Recognition of the sulfur carrier protein ThiS by a helical minibinder

The binder covered a surface of the bacterial sulfur carrier protein ThiS that ran across exposed β-strands, took in neighbouring loops and part of a helix, and extended toward the C-terminal tail. Aliphatic and aromatic side chains lay there among charged and polar ones. The 81-residue binder met this surface mainly with its first and fourth helices.

The target sequence was: MPAILLNGEPHELAPDAAERTITRLLDTLGLKPQQVAVERNREIVPRASYPETTLEDGDQLEIVTFVGGG

The starting binder sequence was: MSEEERRELLRLVRFFGRYSERFIKKYEDEIDEVDLEEIKEFFKSIRKKGPEKVLEEFDAEQLKKFFKKYSDYIFEFFDNQ

Predicted starting complex, target first:
């Protein structure tokens, strides 16, 4: 099982690449793209790229949420 | 404030602080002078005191209001990196 560091902690990913996108990760976490910023390996990932950004074993991902819902 | 909420806010403050100079340079001609000064003072506090001290000194409601007030610029900034 591929694994990333998500906000400093190990997080297992699906082995199928189609299920390892940032969009799929956010859905699994119950997070909305409109409420987050994502940094992958020290680069900001634009929201438009979330559906096509496939996460790989060893990636360092930081997700920050803006509090307030909505 | 719960420890989870505090940790999330700390992460947000630390994250936004890392991009402070790029944010200011991009928007300094678009953001009203009073608002820009508020943003600059926020970043200055992070730089001088560190994000943990900023979170201690700011009310959680004040921090949430700050990020909500500038959310359109913040999201546009991160969407165009």

All structures were modelled rather than measured, so every effect on binding should be read as a prediction. Each mutant was made from, and compared with, the best design up to that point, called the reference. Substitutions were always in the binder, and were carried forward only when a mutant became the reference.

With F15Y, predicted binding suffered. In helix 1, F15 had rested against target A37, E39, I44, E62 and V64. Tyrosine kept three of these partners but lost I44 and E62. Since the side chains differ only by a hydroxyl, the site probably could not take that polar group without disturbing the fit of the ring.

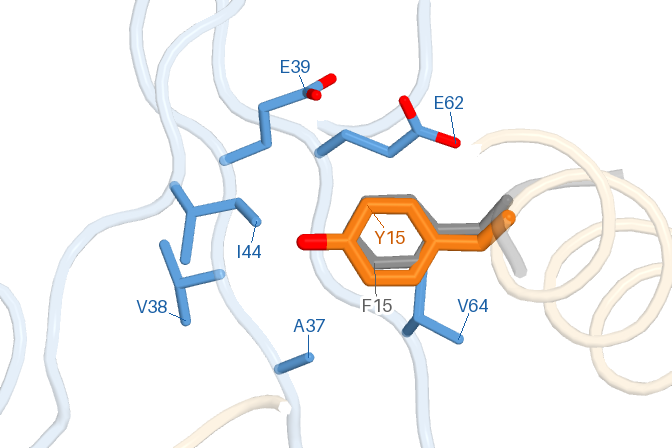
Binder F15Y, with the old side chain in gray, the new one in orange, and target A37, E39, I44, E62 and V64 in blue. These views use one predicted model apiece and draw its polar contacts as dashes; the text goes by what most predictions agree on, which may be fewer bonds.

According to the prediction, the E8P, L9F, F15A mutant bound far worse than the reference. It could not be placed reliably on ThiS, so its contacts were unknown. Alanine removed the ring that had spanned the target's strands, proline risked distorting helix 1, and phenylalanine enlarged a side chain that had touched target V67. Any of these could have contributed.

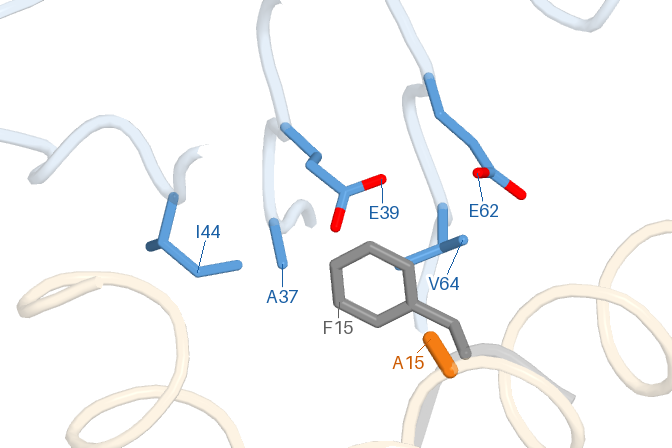
Binder F15A, laid onto the reference pose beside target A37, E39, I44, E62 and V64.

R18K, I24L and D29K were evaluated together, and this mutant was predicted to bind more strongly, becoming the reference. Lysine at position 18 made the same salt bridges to target E39 and E62 as arginine had. Positions 24 and 29, farther along helix 1, had no lasting contact with ThiS before or after. The contacts therefore did not explain the gain.

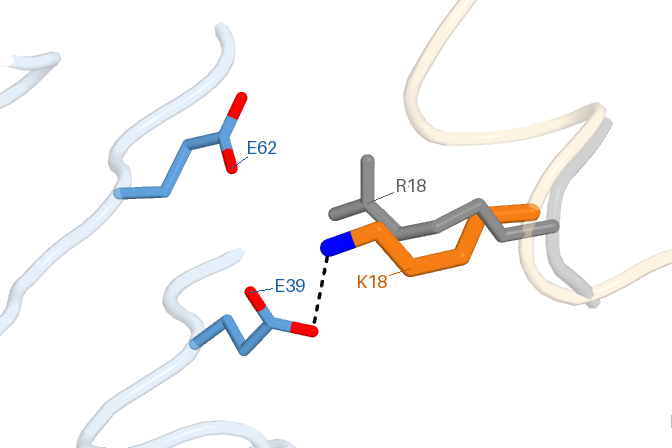
Binder R18K beside target E39 and E62.

The expected effect of K18E, F78M and D79P was much weaker binding, and no dependable pose emerged. Glutamate reversed the charge facing target E39 and E62, presumably turning attraction into repulsion. In helix 4, methionine replaced a ring that had lain against target A37, I44 and F66, while proline removed the charge paired with target R47 and may have disrupted the helix.

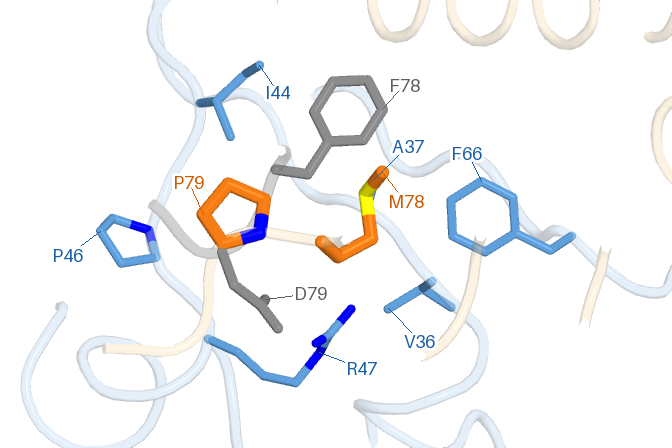
Binder F78M and D79P with target A37, I44, R47 and F66.

In the case of L12V, Y19F and K68Y, computed binding declined. Valine kept the leucine's contacts with target V64 and F66, and Y68 reached target V67. Phenylalanine at position 19 still touched target I44, but had no hydroxyl to hydrogen-bond with E39. Binder K18 also lost its salt bridge to target E62, suggesting that the added packing did not repay the polar losses.

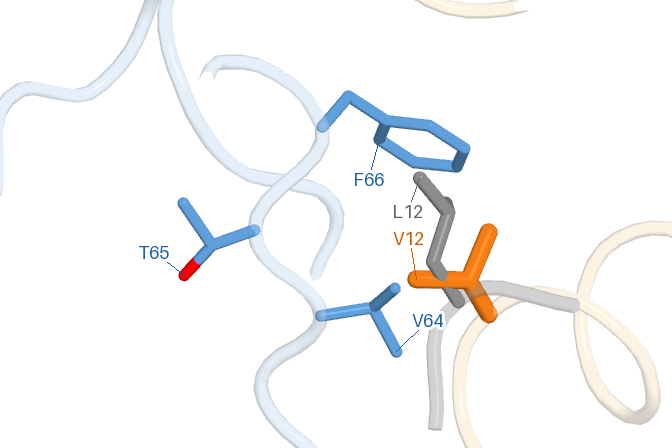
Binder L12V beside target V64, T65 and F66.

The L12I, F78L, D79Y mutant was predicted to bind worse than the reference. Isoleucine preserved the packing at position 12, whereas L78 no longer reached target I44. Y79 lay against target R47 but, being neutral, could not replace the aspartate's salt bridge. Binder K18 traded its pairing with target E62 for a hydrogen bond to the backbone of target R42. The lost charge pairs were one plausible cause.

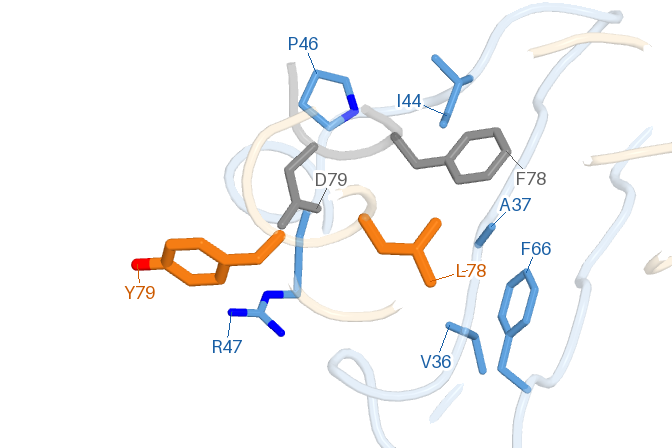
Binder F78L and D79Y with target A37, I44, R47 and F66.

When R11I, Y19R and K68Q were evaluated, modelled binding was far weaker, and the binder's position became uncertain. In the reference, R11 had stretched across target N7, E62 and V64, and Y19 had joined a hydrogen bond to target E39 with packing against I44. Isoleucine lacks arginine's reach and charge, and arginine lacks tyrosine's rigid ring, so either change may have been costly. Binder K68 had held no steady contact.

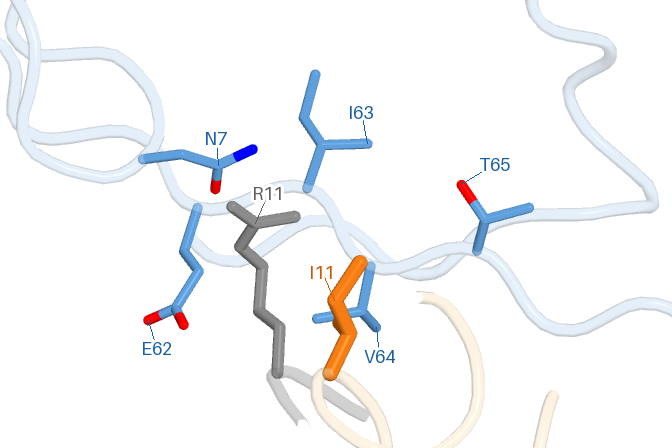
Binder R11I, laid onto the reference pose beside target N7, E62 and V64.

The predicted effect of R11N, F75E and Q81Y was a large loss of binding, again without a trustworthy pose. Asparagine shortened the side chain at position 11, and tyrosine enlarged the terminal residue next to target I44. Glutamate put a charge where binder F75 had met target F66. Burying a carboxylate against a nonpolar ring is generally costly, although its share here could not be separated.

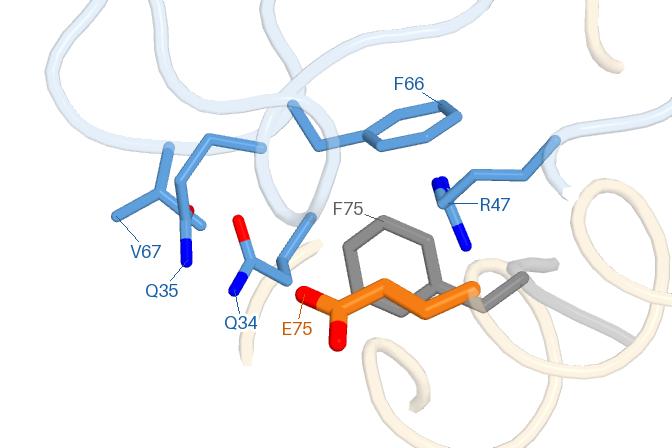
Binder F75E with target Q34, Q35, R47 and F66.

With L12Q, predicted binding improved, and the mutant became the reference. Leucine had contacted target V64 and F66 from helix 1. Glutamine kept both contacts, touched target T65 and formed a hydrogen bond to its backbone. Binder F15, F16 and F67 also gained contact with target F66. The amide apparently satisfied an exposed backbone group of the strand, while the methylene groups continued to do the leucine's work.

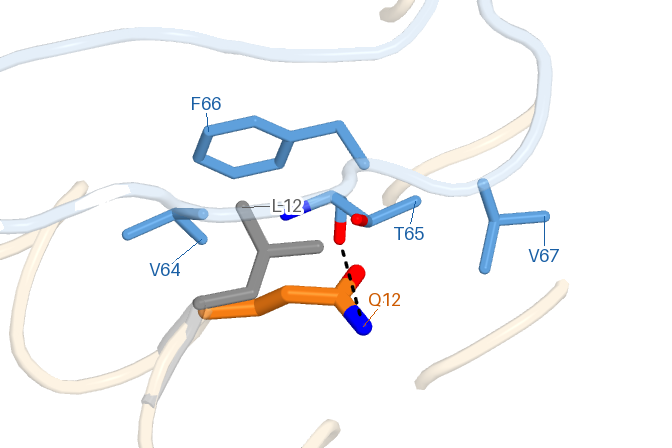
Binder L12Q beside target V64, T65, F66 and V67.

According to the prediction, the F16Q, K68R, Q81N mutant bound far worse than the reference. Q16 gave up the contact with target F66, and the shorter N81 only grazed target I44, although R68 now lay against target G68. Elsewhere, binder Q12 lost its hydrogen bond and F15 parted from target F66. Helix 1 seemed to have loosened by more than new contacts on helix 4 could offset.

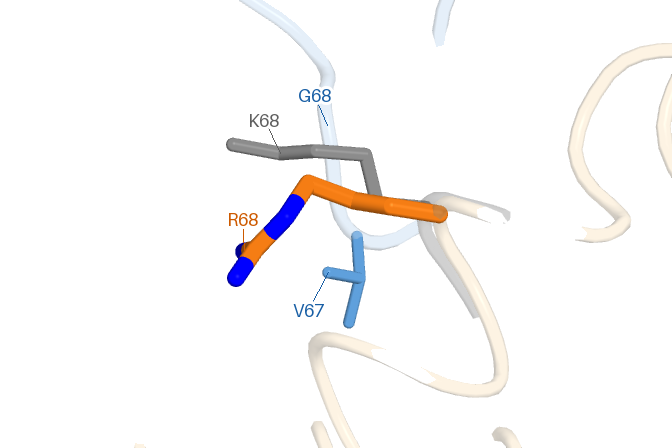
Binder K68R beside target V67 and G68.

Evaluation of S71V, F75L and F78I gave a mutant predicted to bind about as strongly as the reference, which was retained. Position 71 moved its contacts from target G68 to F66 and G69. L75 only brushed the surface, where phenylalanine had engaged target Q35, V36, F66 and G69, and I78 kept target A37 but lost I44 and F66. The two helix 4 rings thus appeared dispensable, at least alongside V71.

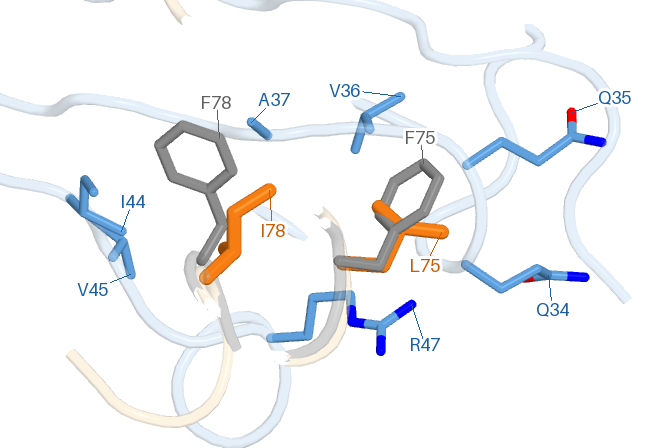
Binder F75L and F78I with target Q35, V36, A37, I44 and R47.

The expected effect of Y19V was much weaker binding. Valine could not hydrogen-bond to target E39 and scarcely reached I44, so both roles of the tyrosine were lost. Binder F16 and F78 also separated from target F66, though a few contacts appeared elsewhere. This single substitution suggested that position 19 needed both length and a polar tip.

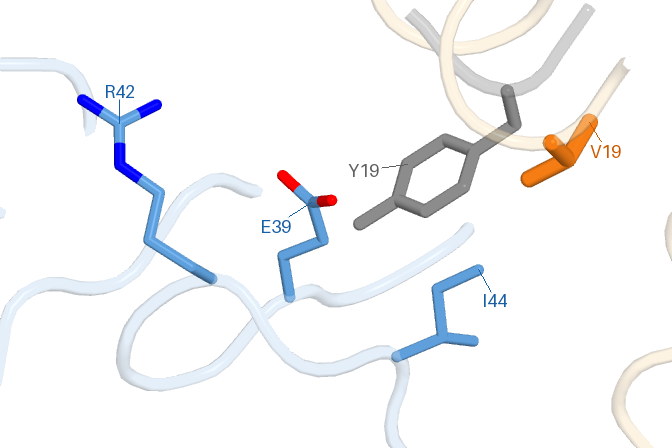
Binder Y19V beside target E39, R42 and I44.

As for F58Y, K65R and F75L, computed binding improved, and all three entered the reference. Binder positions 58 and 65 made no persistent contact with ThiS in either form. This time L75 settled against target Q35, V36 and F66, giving up only G69. Leucine evidently could fill most of the ring's place, but no new contact accounted for the improvement.

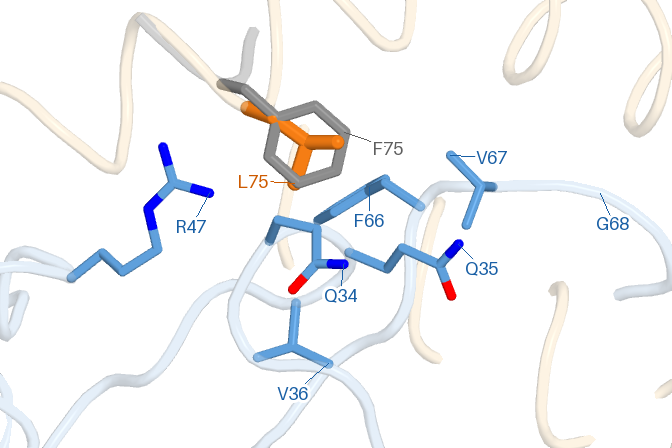
Binder F75L with target Q35, V36, R47 and F66.

The E8Q, F15Y, K18Q mutant was predicted to bind far worse than the reference. Position 8 lost a marginal contact with target T65, and tyrosine at position 15 again failed to keep target E62. Neutral Q18 only skimmed target E39, with which lysine had formed a salt bridge. Losing that charge pair may have compounded the penalty seen with F15Y alone.

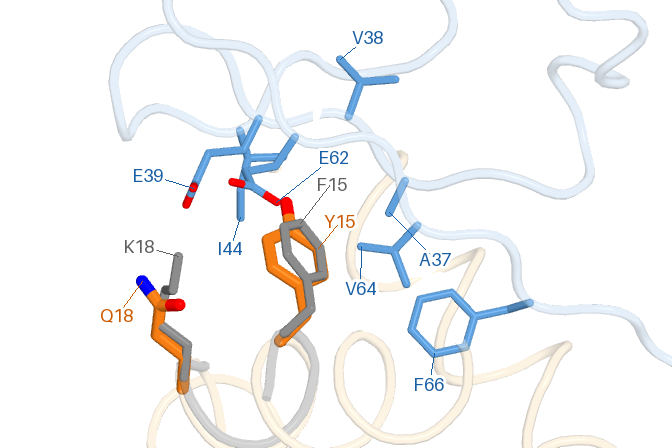
Binder F15Y and K18Q with target A37, E39, E62, V64 and F66.

E8A, F77W and D79E were evaluated together, and modelled binding was far weaker. The contacts offered little explanation. A8 lost only a glancing touch on target T65, W77 made fuller contact with target I44, and E79 preserved the salt bridge to target R47. Keeping or adding contacts was therefore no guarantee of a favorable prediction.

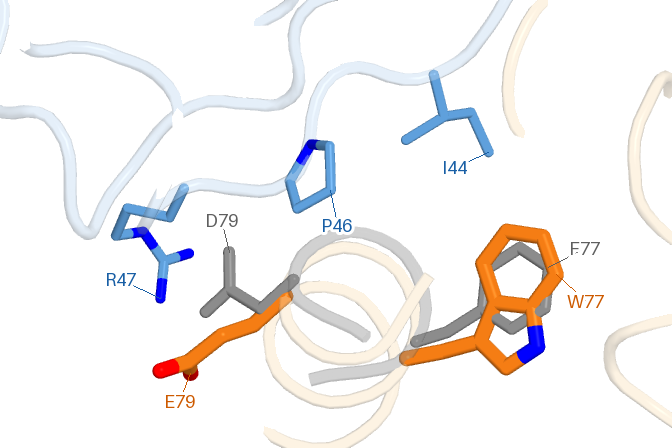
Binder D79E and F77W beside target I44, P46 and R47.

The predicted effect of Q12Y was a sharp weakening of binding. Tyrosine still lay against target V64 and F66, but the hydrogen bond to the T65 backbone disappeared, and binder F15 and F67 lost contact with target F66. The ring was probably too bulky for the site, displacing its neighbours as well as removing the amide.

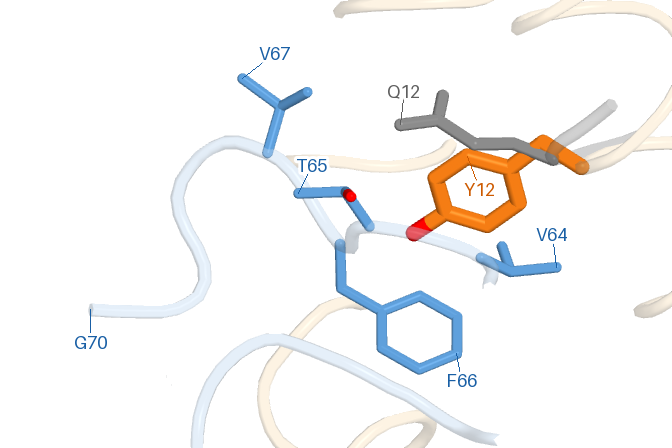
Binder Q12Y beside target V64, T65, F66 and V67.

With V13I, K49H and F78V, predicted binding improved, giving a new reference. Neither position 13 in helix 1 nor position 49 in helix 2 had a steady target partner. V78 kept target A37 and released I44, which binder F15 now touched. Binder E8 gained a hydrogen bond to the backbone of target T65, and Y19 added packing against target E39. Helix 1 may have seated more closely, though no one substitution could be credited.

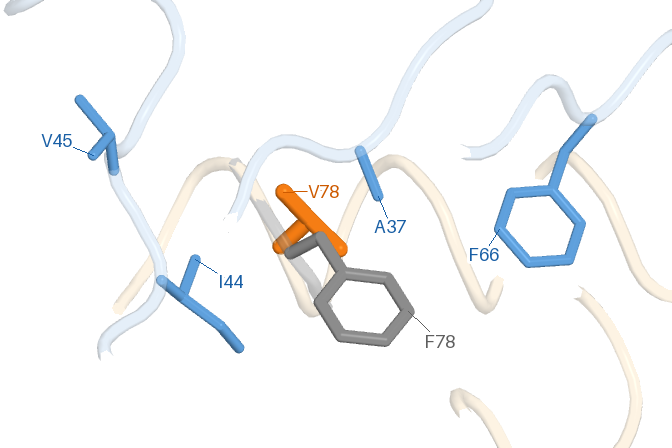
Binder F78V with target A37, I44, V45 and F66.

According to the prediction, the E8Y, Y19L, K68Q mutant bound worse than the reference. Y8 retained a hydrogen bond to the backbone of target T65. L19, however, lost the bond to target E39 and most of the contact with I44, much as valine had. Q68 only brushed the tail, where lysine had lain along target G68 and G69. Either loss could have mattered.

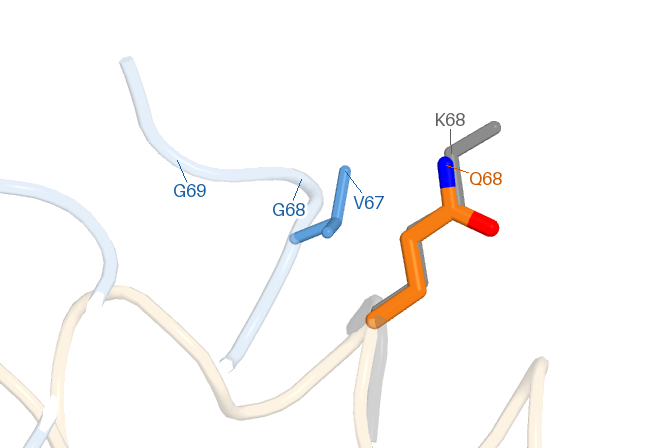
Binder K68Q beside target V67, G68 and G69.

On evaluation of E8D, F15L and L75V, the mutant was predicted to bind far more weakly. Each side chain became smaller. D8 no longer reached target T65, L15 lost target A37 and I44, and V75 exchanged target Q35, V36 and F66 for Q34. Binder Q12 and S71 also lost their hydrogen bonds to the target backbone, suggesting a poorer fit along both helices.

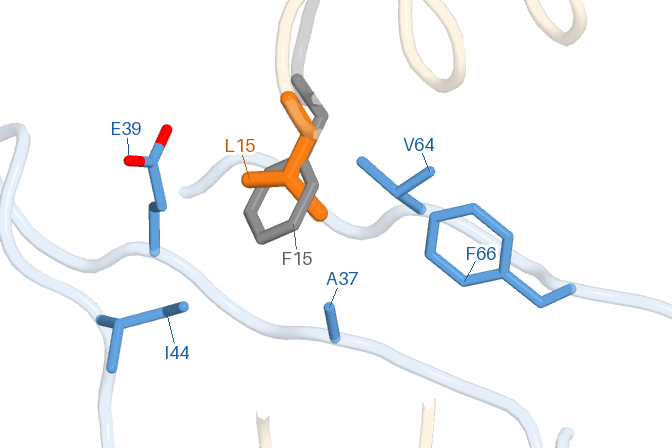
Binder F15L with target A37, E39, I44, V64 and F66.

The best design overall was the reference established by V13I, K49H and F78V, which also carried L12Q, R18K, I24L, D29K, F58Y, K65R and F75L. It was predicted to bind far better than the starting binder, and its interface was modelled with confidence.

Its sequence was: MSEEERRELLRQIRFFGKYSERFLKKYEKEIDEVDLEEIKEFFKSIRKHGPEKVLEEYDAEQLKRFFKKYSDYILEFVDNQ

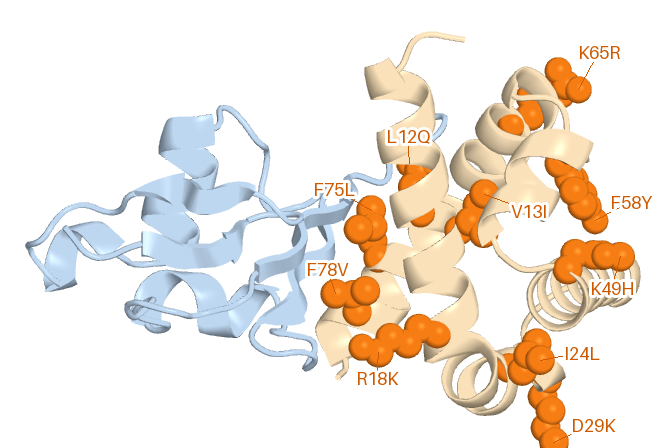
The whole final complex, with ThiS in pale blue, the binder in pale orange, and side chains that differ from the start as orange spheres.

Taken together, the predictions favored a nonpolar centre bordered by well-placed polar groups. On binder helix 1, they favored phenylalanine at position 15 to cover target A37, I44, V64 and F66, glutamine at 12 to pack while hydrogen-bonding to the backbone of target T65, and tyrosine at 19 to reach both target E39 and I44. Single substitutions supported these three preferences. Evidence from combined substitutions pointed less firmly to a positive charge at 18 opposite target E39, and a long side chain at 11 across target N7 and V64.

On helix 4, the favored design surrounded target F66 with binder F67, S71, I74 and L75, laid K68 along the target's glycine tail, and paired D79 with target R47. Aromatic rings were not required at binder positions 75 and 78, where leucine and valine served. The predictions argued most directly against adding a hydroxyl at 15, a bulky ring at 12, or a short aliphatic side chain at 19. They also disfavored mutants that shrank residue 15, put proline in an interface helix, or turned a negative charge toward the target's glutamates or F66.